Researcher: The target is a HIT domain-containing protein from Alphaproteobacteria, and the site is a patch made mostly of loops. The binder is an antibody Fv, numbered sequentially along each chain.

Target: MPTPTPAYDPNNVFAKILRGEIPAERVCDSKHSFAFYDISPLAPIHVLVIPRGAYTDLHDFLSRASDEEILDFWKLVDKISAEQSLIPSGFRLVSNLGPDGGQEVPHFHVHLLGGRPLGPVLPSNR

Starting binder: VH: QVQLQESGPGLVKPSQTLSLTCSFSGFSLTTDGVFVGWIRQPSGKGLEWLAHIFGNDFKSYNPSLKSRLTISKDTSKNQVSLKITSVTAADTAVYFCAHIRIRLNEQTYWGQGTLVTVSS VL: DIQMTQSTSSLSASVGDRVTITCRASQSIKMRLNWYQQKPGKAVKLLIYYADSLQSGVPSRFSGSGSGTDYTLTISSLQQEDFATYFCQQRDGFTFTFGQGTKLEIK

Predicted structure:
Amino acid sequence: MPTPTPAYDPNNVFAKILRGEIPAERVCDSKHSFAFYDISPLAPIHVLVIPRGAYTDLHDFLSRASDEEILDFWKLVDKISAEQSLIPSGFRLVSNLGPDGGQEVPHFHVHLLGGRPLGPVLPSNR
Amino acid sequence: QVQLQESGPGLVKPSQTLSLTCSFSGFSLTTDGVFVGWIRQPSGKGLEWLAHIFGNDFKSYNPSLKSRLTISKDTSKNQVSLKITSVTAADTAVYFCAHIRIRLNEQTYWGQGTLVTVSS
Amino acid sequence: DIQMTQSTSSLSASVGDRVTITCRASQSIKMRLNWYQQKPGKAVKLLIYYADSLQSGVPSRFSGSGSGTDYTLTISSLQQEDFATYFCQQRDGFTFTFGQGTKLEIK
């Protein structure tokens, strides 16, 4: 028996950004994906990449999105990393799922972080 | 070249409404991630953020002052306005408008400021 | 609400001195801190963004550092034009909060 997928809430902040209801500064977009700067960045370069489709998290995206949507998304991540000059210096991709992962917005997204040394994957004291 | 200039009444009596206008050039509020904000500075004191407005009319207000503040825009005139109701002597300050971007690595541009005095 | 405190309201220094100005947040702000310079009759100028990144056109004698709740602005060799008031500012989403400022005066 498949595990029930959580219902997508169309009133989440990223859905509102996609509809133009909340302002965002666009980095880049594609047929199936949209990227914008995080308003509360955790690094000098902090970009959020989201599908335009209504997927709650990484599992929902990979389970229900078409092959075209999945390829489009990751190619946009790569394009942005190159355009932001992050390939030589390096960057980190983060996607949180569920409470233990610390997911706060129930629309699948990947954080693209860079522009400084980012430290360990998990902070030791903070 | 980005420029902003504030205009206001100079002197306002207590209990009246203070109206300020920011006229700007060198940018449009229709640009993604651009917003205009109002900040004030009482004499010899620090800066206090009042409100922001974006081209899509999204607005954000300082919560402690929200009930008294109204921000608005006229995109065709390149103007942003702020109203503060029921003013007191505590509202005496230099008022600034500023061009700000969501993106951190962009220059912030401020006007020269306009002094408003609340006095009988 | 996040409170920003600049404990020193005024500093006296001489040209050539190394000067540090401090700013403390009431909770961790994760490097989301800017430094501004204000001179009478001049537009407010952004110096440092994201705690330690130098804004374009700002002299390299300015630097920022810090993490968590404690941040500093350093001027490595004070010049005559650096006498001004310096403000820290944090941004949390669409909300700005400023420190009360530190005035740097000629000794």
């Amino acid at each position: 028996m498949p595990t029930p997928t959580p219902a997508y809430d169309p009133n989440n902040v990223f859905a509102k950004i996609l509809r133009g209801e909340i302002p965002a500064e666009r980095v880049c977009d594609s047929k199936h994906s949209f990227a914008f700067y995080d308003i509360s960045p955790l690094a000098p370069i902090h970009v959020l990449v989201i599908p335009r489709g209504a997927y709650t998290d990484l599992h929902d995206f990979l389970s229900r999105a078409s092959d075209e949507e999945i390829l489009d998304f990751w190619k946009l991540v790569d394009k942005i990393s190159a355009e932001q000059s992050l390939i030589p210096s390096g960057f980190r991709l983060v996607s949180n799922l569920g409470p233990d992962g610390g997911q706060e917005v129930p629309h699948f997204h990947v954080h693209l972080l860079g522009g400084r040394p980012l430290g360990p994957v998990l902070p030791s004291n903070r | 070249q980005v420029q902003l200039q504030e205009s206001g009444p100079g002197l306002v009596k207590p209990s009246q409404t203070l109206s300020l206008t920011c006229s700007f050039s060198g940018f449009s509020l229709t640009t993604d991630g651009v917003f205009v904000g109002w900040i004030r500075q009482p004499s010899g004191k620090g800066l206090e953020w009042l409100a922001h407005i974006f081209g899509n009319d999204f607005k954000s207000y300082n919560p402690s002052l929200k009930s008294r503040l109204t921000i608005s825009k006229d995109t065709s005139k390149n103007q942003v306005s702020l109203k503060i109701t029921s003013v007191t002597a505590a509202d005496t300050a230099v008022y600034f408008c500023a061009h700000i971007r969501i993106r951190l690595n962009e220059q912030t541009y401020w006007g020269q400021g306009t002094l408003v005095t609340v006095s009988s | 609400d996040i409170q920003m405190t600049q404990s020193t309201s005024s500093l006296s220094a001489s040209v050539g001195d190394r000067v540090t100005i401090t700013c403390r947040a009431s909770q961790s702000i994760k490097m989301r801190l800017n430094w501004y310079q204000q001179k009478p009759g001049k537009a407010v100028k952004l110096l440092i963004y994201y705690a330690d990144s130098l804004q374009s056109g700002v002299p390299s004698r300015f630097s920022g550092s810090g993490s968590g709740t404690d941040y500093t602005l350093t001027i490595s060799s004070l010049q005559q034009e650096d006498f001004a008031t310096y403000f820290c500012q944090q941004r949390d989403g669409f909300t700005f909060t400023f420190g009360q400022g530190t005035k740097l005066e000629i000794k």

Modeller: The structures and binding outcomes here are all computed rather than measured. The site takes in target Gly20 to Arg26, Tyr37 on a strand, the loop from Ile39 to Pro44, and Arg116. The heavy chain mainly covers the first stretch, and the light chain the Ile39 loop.

Researcher: Light Arg32, in CDR-L1, lies against target Ser40 and Pro41 and hydrogen-bonds to the Ser40 backbone. Is R32N expected to increase affinity?

Modeller: Yes, an increase is expected, and R32N enters the parent sequence. Asn32 contacts target Pro41 and bonds to its backbone. Light Tyr50 gains the same interactions, and heavy Leu104 reaches target Pro44. The shorter side chain may let this loop settle closer.

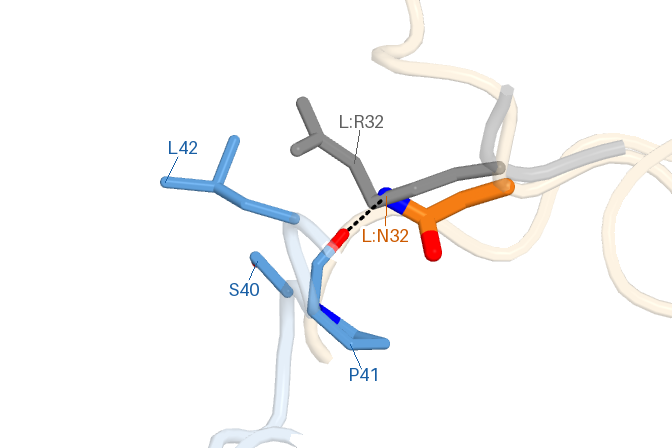
Light R32N near target Ser40, Pro41 and Leu42, with the old side chain gray, the new one orange and target residues blue. The close-ups each come from a single predicted structure, whose polar contacts are dashed; the text goes by what most predictions agree on, which may be fewer bonds.

Researcher: Heavy Leu104, in CDR-H3, now rests on target Pro41 and Pro44. Is the L104F variant predicted to be the better binder?

Modeller: No, it is predicted worse. Phe104 keeps Pro41 but loses Pro44, and light Asn32 loses its backbone bond. Despite new contacts elsewhere, the ring seems to fit these prolines less well than leucine.

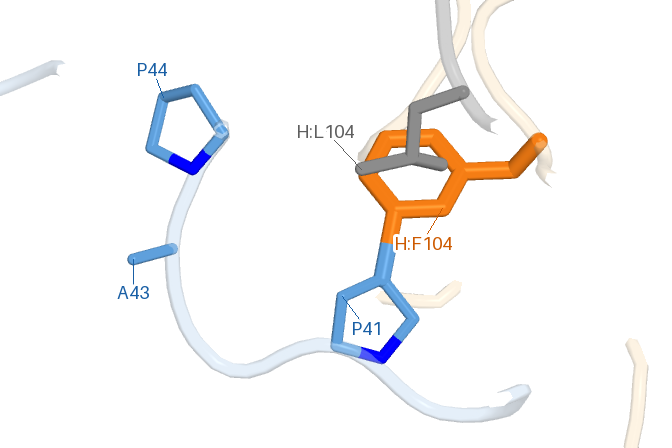
Heavy L104F near target Pro41, Ala43 and Pro44.

Researcher: Heavy Asn56, in CDR-H2, hydrogen-bonds to the backbone of target Gly20. Would N56D be considered affinity-maturing?

Modeller: No, it is predicted to erode affinity. The binder takes a different pose, with Asp56 forming a salt bridge to target Arg116. Aspartate lacks asparagine's hydrogen-bond donor, which may undermine the original placement.

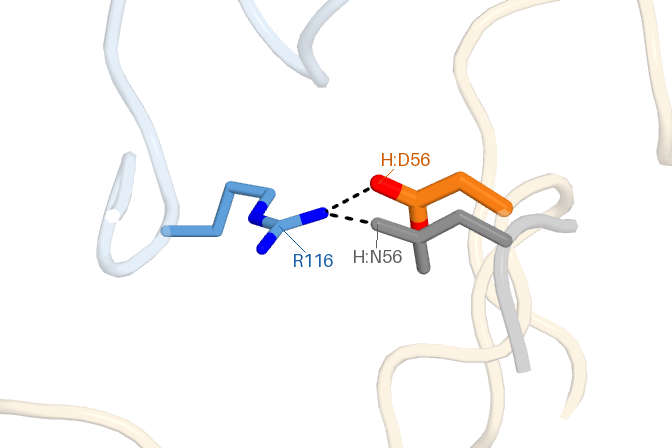
Heavy N56D near target Arg116, with the old binder laid onto the new pose.

Researcher: Heavy Gly33 grazes target Ala24 and Glu25, heavy Arg101 forms a salt bridge with Glu25, and heavy Ile102 contacts Ala24, Glu25 and Ile39. Light Asp52 pairs with target Arg116. Summarise the consequence of combining heavy G33P, R101Q and I102V with light D52E.

Modeller: Greatly reduced binding is predicted, with no reliable placement of the binder. Losing arginine's charge may contribute, but this variant cannot separate the four mutations.

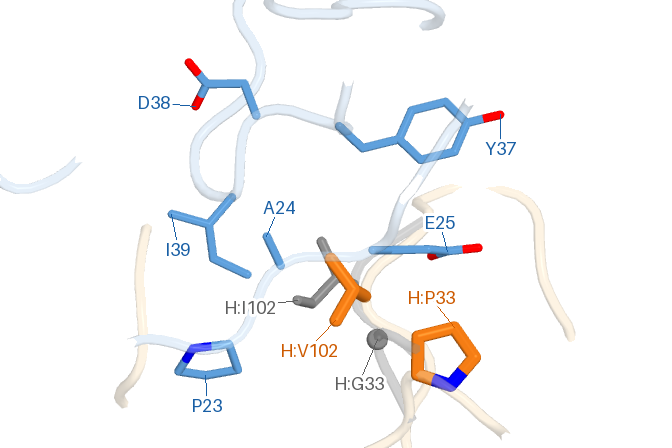
Heavy I102V and G33P near target Pro23 to Glu25 and Tyr37 to Ile39.

Researcher: Can you tell me whether heavy G33D alone, at that CDR-H1 glycine beside target Ala24 and Glu25, improves or worsens binding?

Modeller: It worsens predicted binding sharply, and the pose is uncertain. There may be little room for a side chain, and an acid could also repel Glu25.

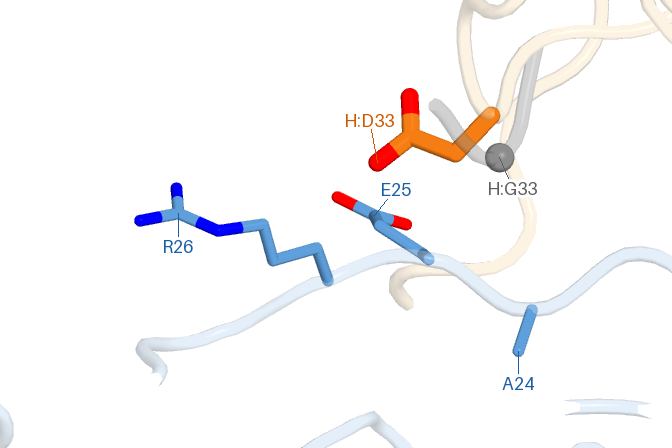
Heavy G33D near target Ala24, Glu25 and Arg26.

Researcher: Heavy Arg101, in CDR-H3, lies along target Glu25 as well as pairing with its charge. Is R101L expected to increase affinity?

Modeller: No, a large decrease is expected, and no dependable pose emerges. Leucine cannot form the salt bridge and is probably a poor neighbour for the carboxylate.

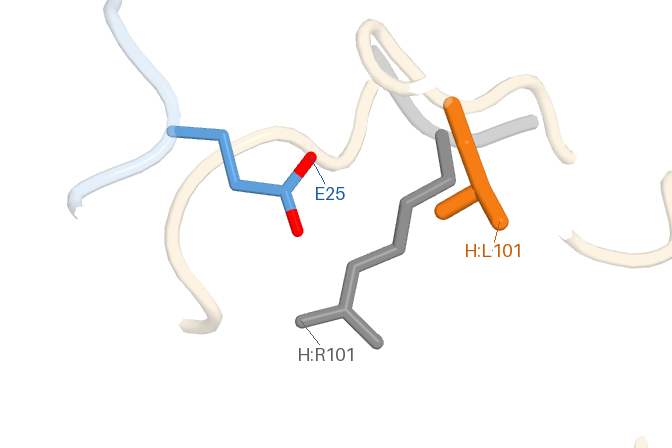
Heavy R101L near target Glu25.

Researcher: Light Lys30, in CDR-L1, leans on target Leu42. Is the K30Y variant predicted to bind better?

Modeller: No, it is predicted worse. Tyr30 only brushes target Pro41. Light Asn32 loses its packing against Pro41, and light Asp92 its hydrogen bond to target Ser40, suggesting that the ring disturbs its neighbours.

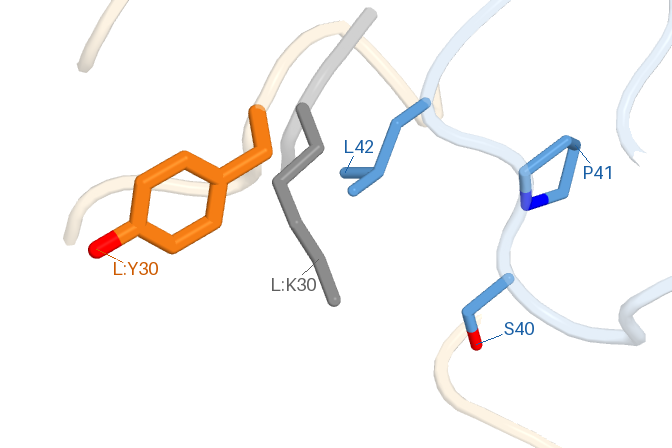
Light K30Y near target Ser40, Pro41 and Leu42.

Researcher: Light Arg91, in CDR-L3, has only marginal contact with target Ile39. Would R91H mature affinity?

Modeller: No, it severely erodes predicted affinity and leaves the pose unresolved. So faint a contact does not explain so large a loss.

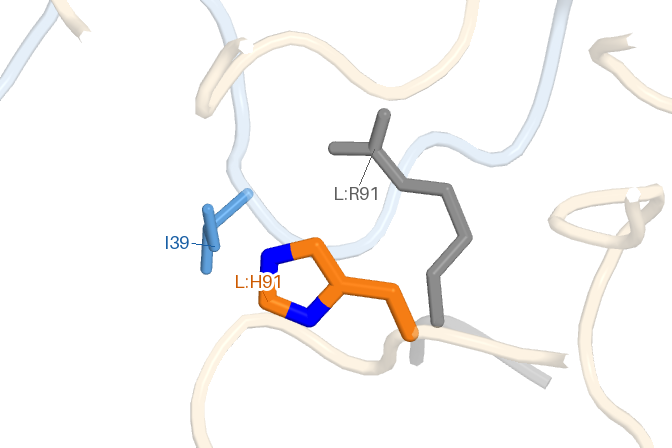
Light R91H near target Ile39, with the variant laid onto the parent's pose.

Researcher: Back at heavy Arg101, the salt-bridge partner of target Glu25, what is the binding consequence of R101G?

Modeller: Reduced binding is predicted. Gly101 has no steady contact, and the pose shifts. New contacts form with target Pro23 and Ile39, but heavy Asp32 loses its salt bridge to target Arg26, while Glu25 loses packing from heavy Ile102 and a backbone hydrogen bond from heavy Arg103. Together with R101L, this suggests that arginine anchors CDR-H3 on Glu25.

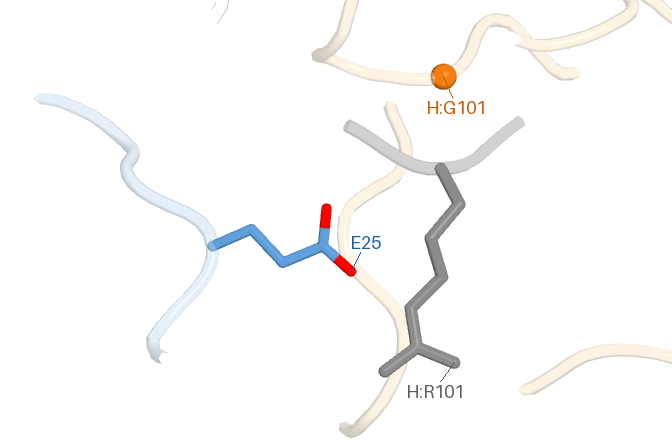
Heavy R101G near target Glu25.

Researcher: Heavy Phe58, in CDR-H2, covers target Ile22 and Pro23. Does F58H improve or worsen binding?

Modeller: It worsens it in the prediction. His58 keeps Pro23 but loses Ile22. Heavy Ile102 gains a backbone bond to target Glu25, while light Tyr50 loses its bond to Pro41. The smaller, more polar ring probably suits this hydrophobic patch less well.

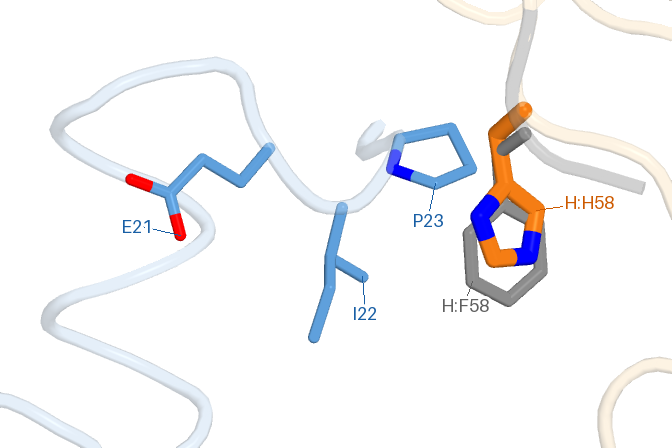
Heavy F58H near target Glu21, Ile22 and Pro23.

Researcher: Heavy Asp32 pairs with target Arg26, heavy Gly33 skims Ala24 and Glu25, heavy Asn56 bonds to Gly20, and light Lys30 contacts Leu42. Are heavy D32S, G33F and N56V with light K30G expected to increase affinity?

Modeller: No, a large decrease is expected, without a trustworthy pose. Crowding at heavy position 33 would fit the G33D result, but any of these mutations could contribute.

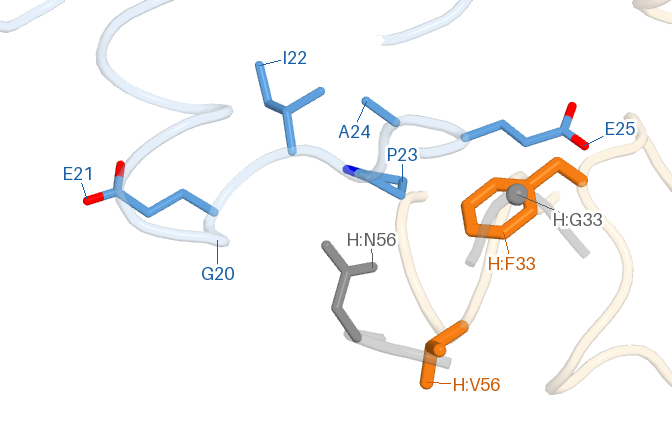
Heavy G33F and N56V near target Gly20 to Glu25.

Researcher: Light Tyr50, in CDR-L2, contacts target Pro41 through Pro44 and Arg116, bonding to the backbones of Pro41, Leu42 and Ala43. Light Phe94 covers target Ile22, Pro23 and Ile39. Heavy Leu104 meets Pro41 and Pro44, and heavy Gly33 borders Ala24 and Glu25. Is a variant with light Y50L and F94I plus heavy G33D and L104I predicted to bind better?

Modeller: No, it is predicted far worse, with no settled placement. G33D does that alone, so the other mutations cannot be judged, although leucine cannot make tyrosine's side-chain hydrogen bonds.

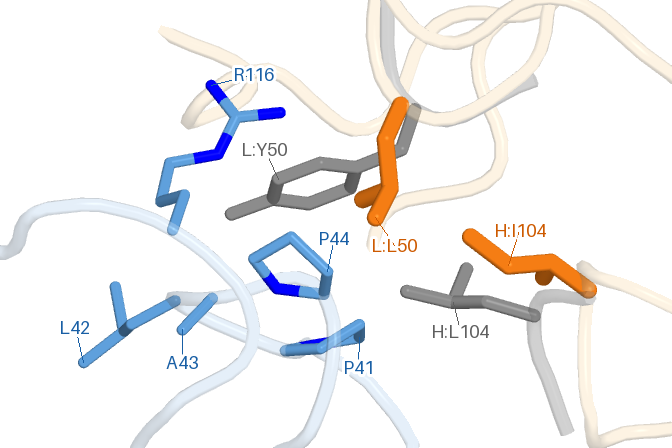
Light Y50L and heavy L104I near target Pro41 to Pro44 and Arg116, with the variant laid onto the parent's pose.

Researcher: Heavy Asp32 pairs with target Arg26, and light Asp92 bonds to target Ser40. Heavy Phe35 and Asn105 have no consistent target contact. Would heavy D32N, F35Y and N105K with light D92S be affinity-maturing?

Modeller: Yes, they are predicted to mature affinity, and all four join the parent sequence. Heavy Asn32 only skims target Ala24 to Arg26, and the other three make no steady contact. Heavy Ile102 gains a backbone bond to target Glu25, and light Arg91 bonds to the Ile39 backbone. Light Lys30 loses its packing on target Leu42, and light Tyr50 and Gly93 lose bonds to Pro41 and Ser40, respectively. A more positive binder may suit the area around Glu25, but no single mutation can take the credit.

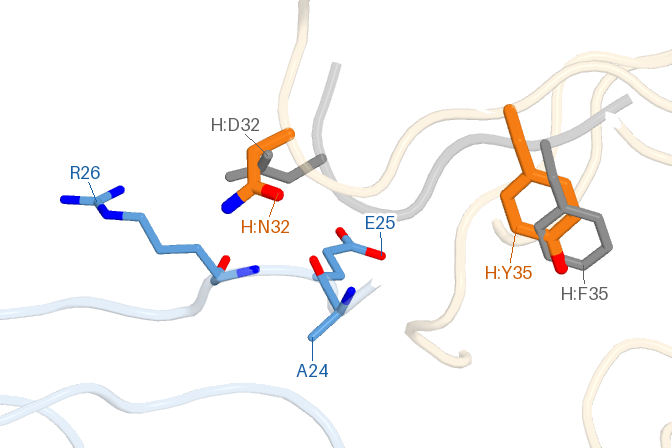
Heavy D32N and F35Y with target Ala24, Glu25 and Arg26.

Researcher: In this parent, heavy Asn56 still bonds to target Gly20, and light Tyr50 holds Pro41 through Pro44. Light Lys30 just reaches target Pro41 and Leu42, and light Asp52 grazes Arg116. Summarise the consequence of heavy N56G with light K30L, Y50V and D52Y.

Modeller: Predicted binding is greatly reduced, and the pose is uncertain. Removing the asparagine and tyrosine that bond to the target backbone is a plausible cause, though neither change is isolated.

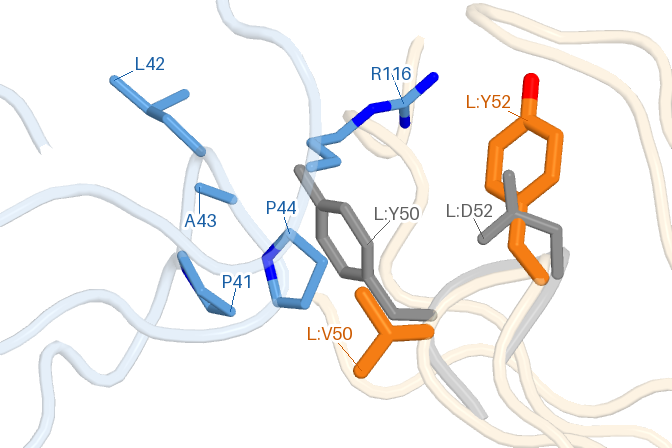
Light Y50V and D52Y near target Pro41 to Pro44 and Arg116, with the variant laid onto the parent's pose.

Researcher: Heavy Ile100, in CDR-H3, makes no lasting contact with the target. Does I100L improve or worsen binding?

Modeller: It improves predicted binding and joins the parent sequence. Leu100 has no steady contact either, but heavy Asn32 now rests against target Glu25 and Arg26 and bonds to the Arg26 backbone. Heavy Ile102 loses its bond to Glu25. The effect is probably indirect, with different side-chain branching adjusting how the heavy loops sit.

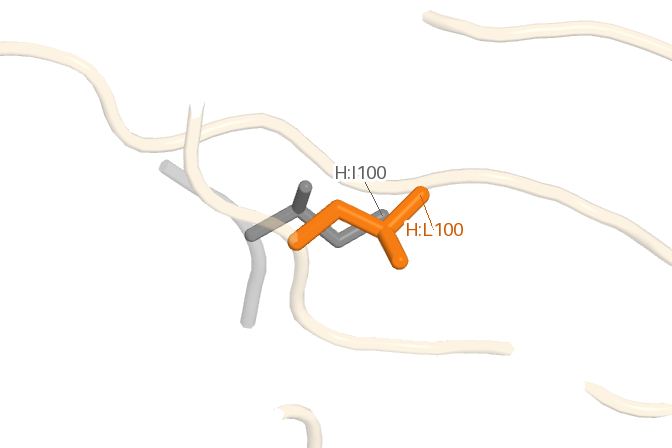
Heavy I100L, with no target residue close enough to be drawn.

Researcher: Light Lys30 again leans on target Leu42. Is K30Y expected to increase affinity in this background?

Modeller: No, a large decrease is expected, and this time there is no reliable pose. Both results suggest that flexible lysine fits here better than a bulky ring.

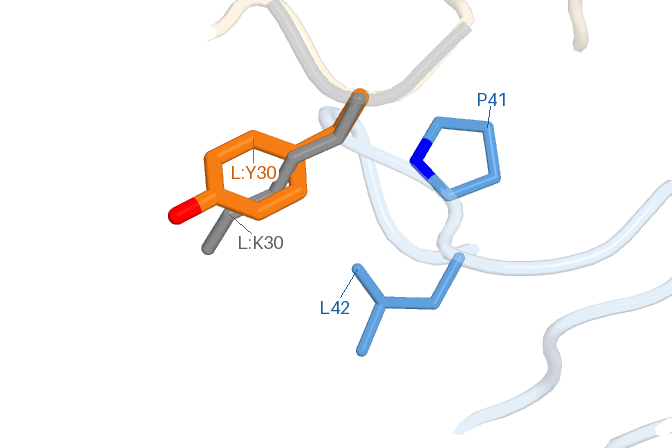
Light K30Y near target Pro41 and Leu42, with the variant laid onto the parent's pose.

Researcher: Light Gly93, in CDR-L3, lightly touches target Ile39 and Ser40. Is the G93R variant predicted to be the better binder?

Modeller: No, it is predicted far worse. Arg93 lies against Ile39, but heavy Leu104 loses target Pro41 and Pro44. The long side chain may wedge that loop away from CDR-H3.

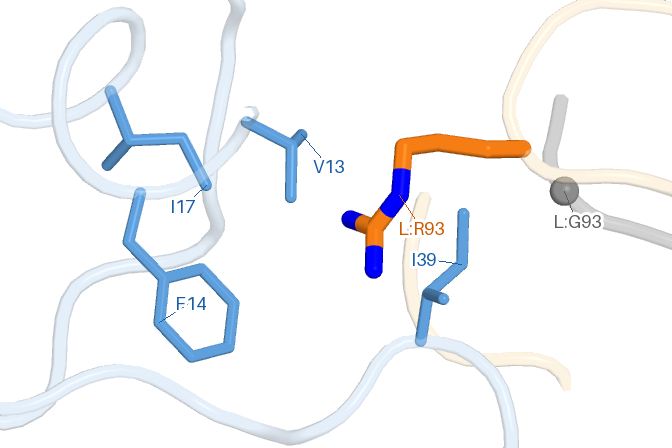
Light G93R near target Val13, Phe14, Ile17 and Ile39.

Researcher: Which design comes out best overall?

Modeller: The one carrying light R32N and D92S with heavy D32N, F35Y, I100L and N105K. It is predicted to bind far better than the start, and its interface is modelled with confidence.

Final binder: VH: QVQLQESGPGLVKPSQTLSLTCSFSGFSLTTNGVYVGWIRQPSGKGLEWLAHIFGNDFKSYNPSLKSRLTISKDTSKNQVSLKITSVTAADTAVYFCAHLRIRLKEQTYWGQGTLVTVSS VL: DIQMTQSTSSLSASVGDRVTITCRASQSIKMNLNWYQQKPGKAVKLLIYYADSLQSGVPSRFSGSGSGTDYTLTISSLQQEDFATYFCQQRSGFTFTFGQGTKLEIK

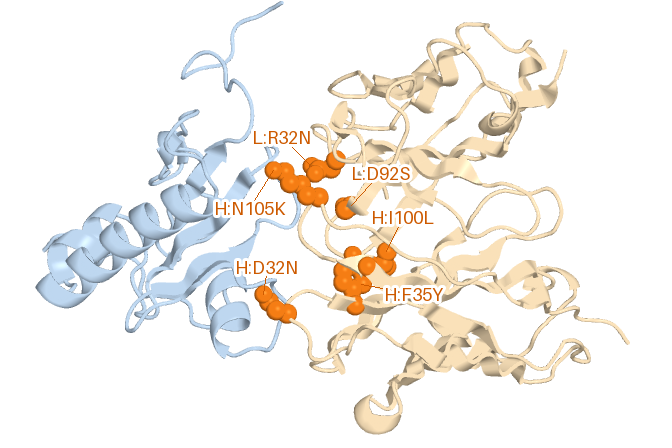
The final complex, with the target pale blue, the binder pale orange and side chains that differ from the start as orange spheres.

Researcher: What does this target want from a binder?

Modeller: The predictions favor positive charge at target Glu25, supplied in the final design by heavy Arg101 and Arg103. They favor aromatic cover around target Ile22 and Pro23, from heavy Phe54 and Phe58 and light Phe94, with aliphatic heavy Ile102 on Ala24 and Ile39 and heavy Leu104 on Pro41 and Pro44.

They also favor side chains that hydrogen-bond to the target backbone: heavy Asn56 to Gly20, heavy Asn32 to Arg26, light Arg91 to Ile39, light Asn32 to Pro41, and light Tyr50 to Pro41 through Ala43. Several of these roles rest on modelled contacts or combined mutations alone.

The predictions argue for keeping glycine at heavy 33 and light 93, and against removing arginine at heavy 101 or light 91. They also disfavor aromatic rings at heavy 104 and light 30, aspartate at heavy 56 and histidine at heavy 58.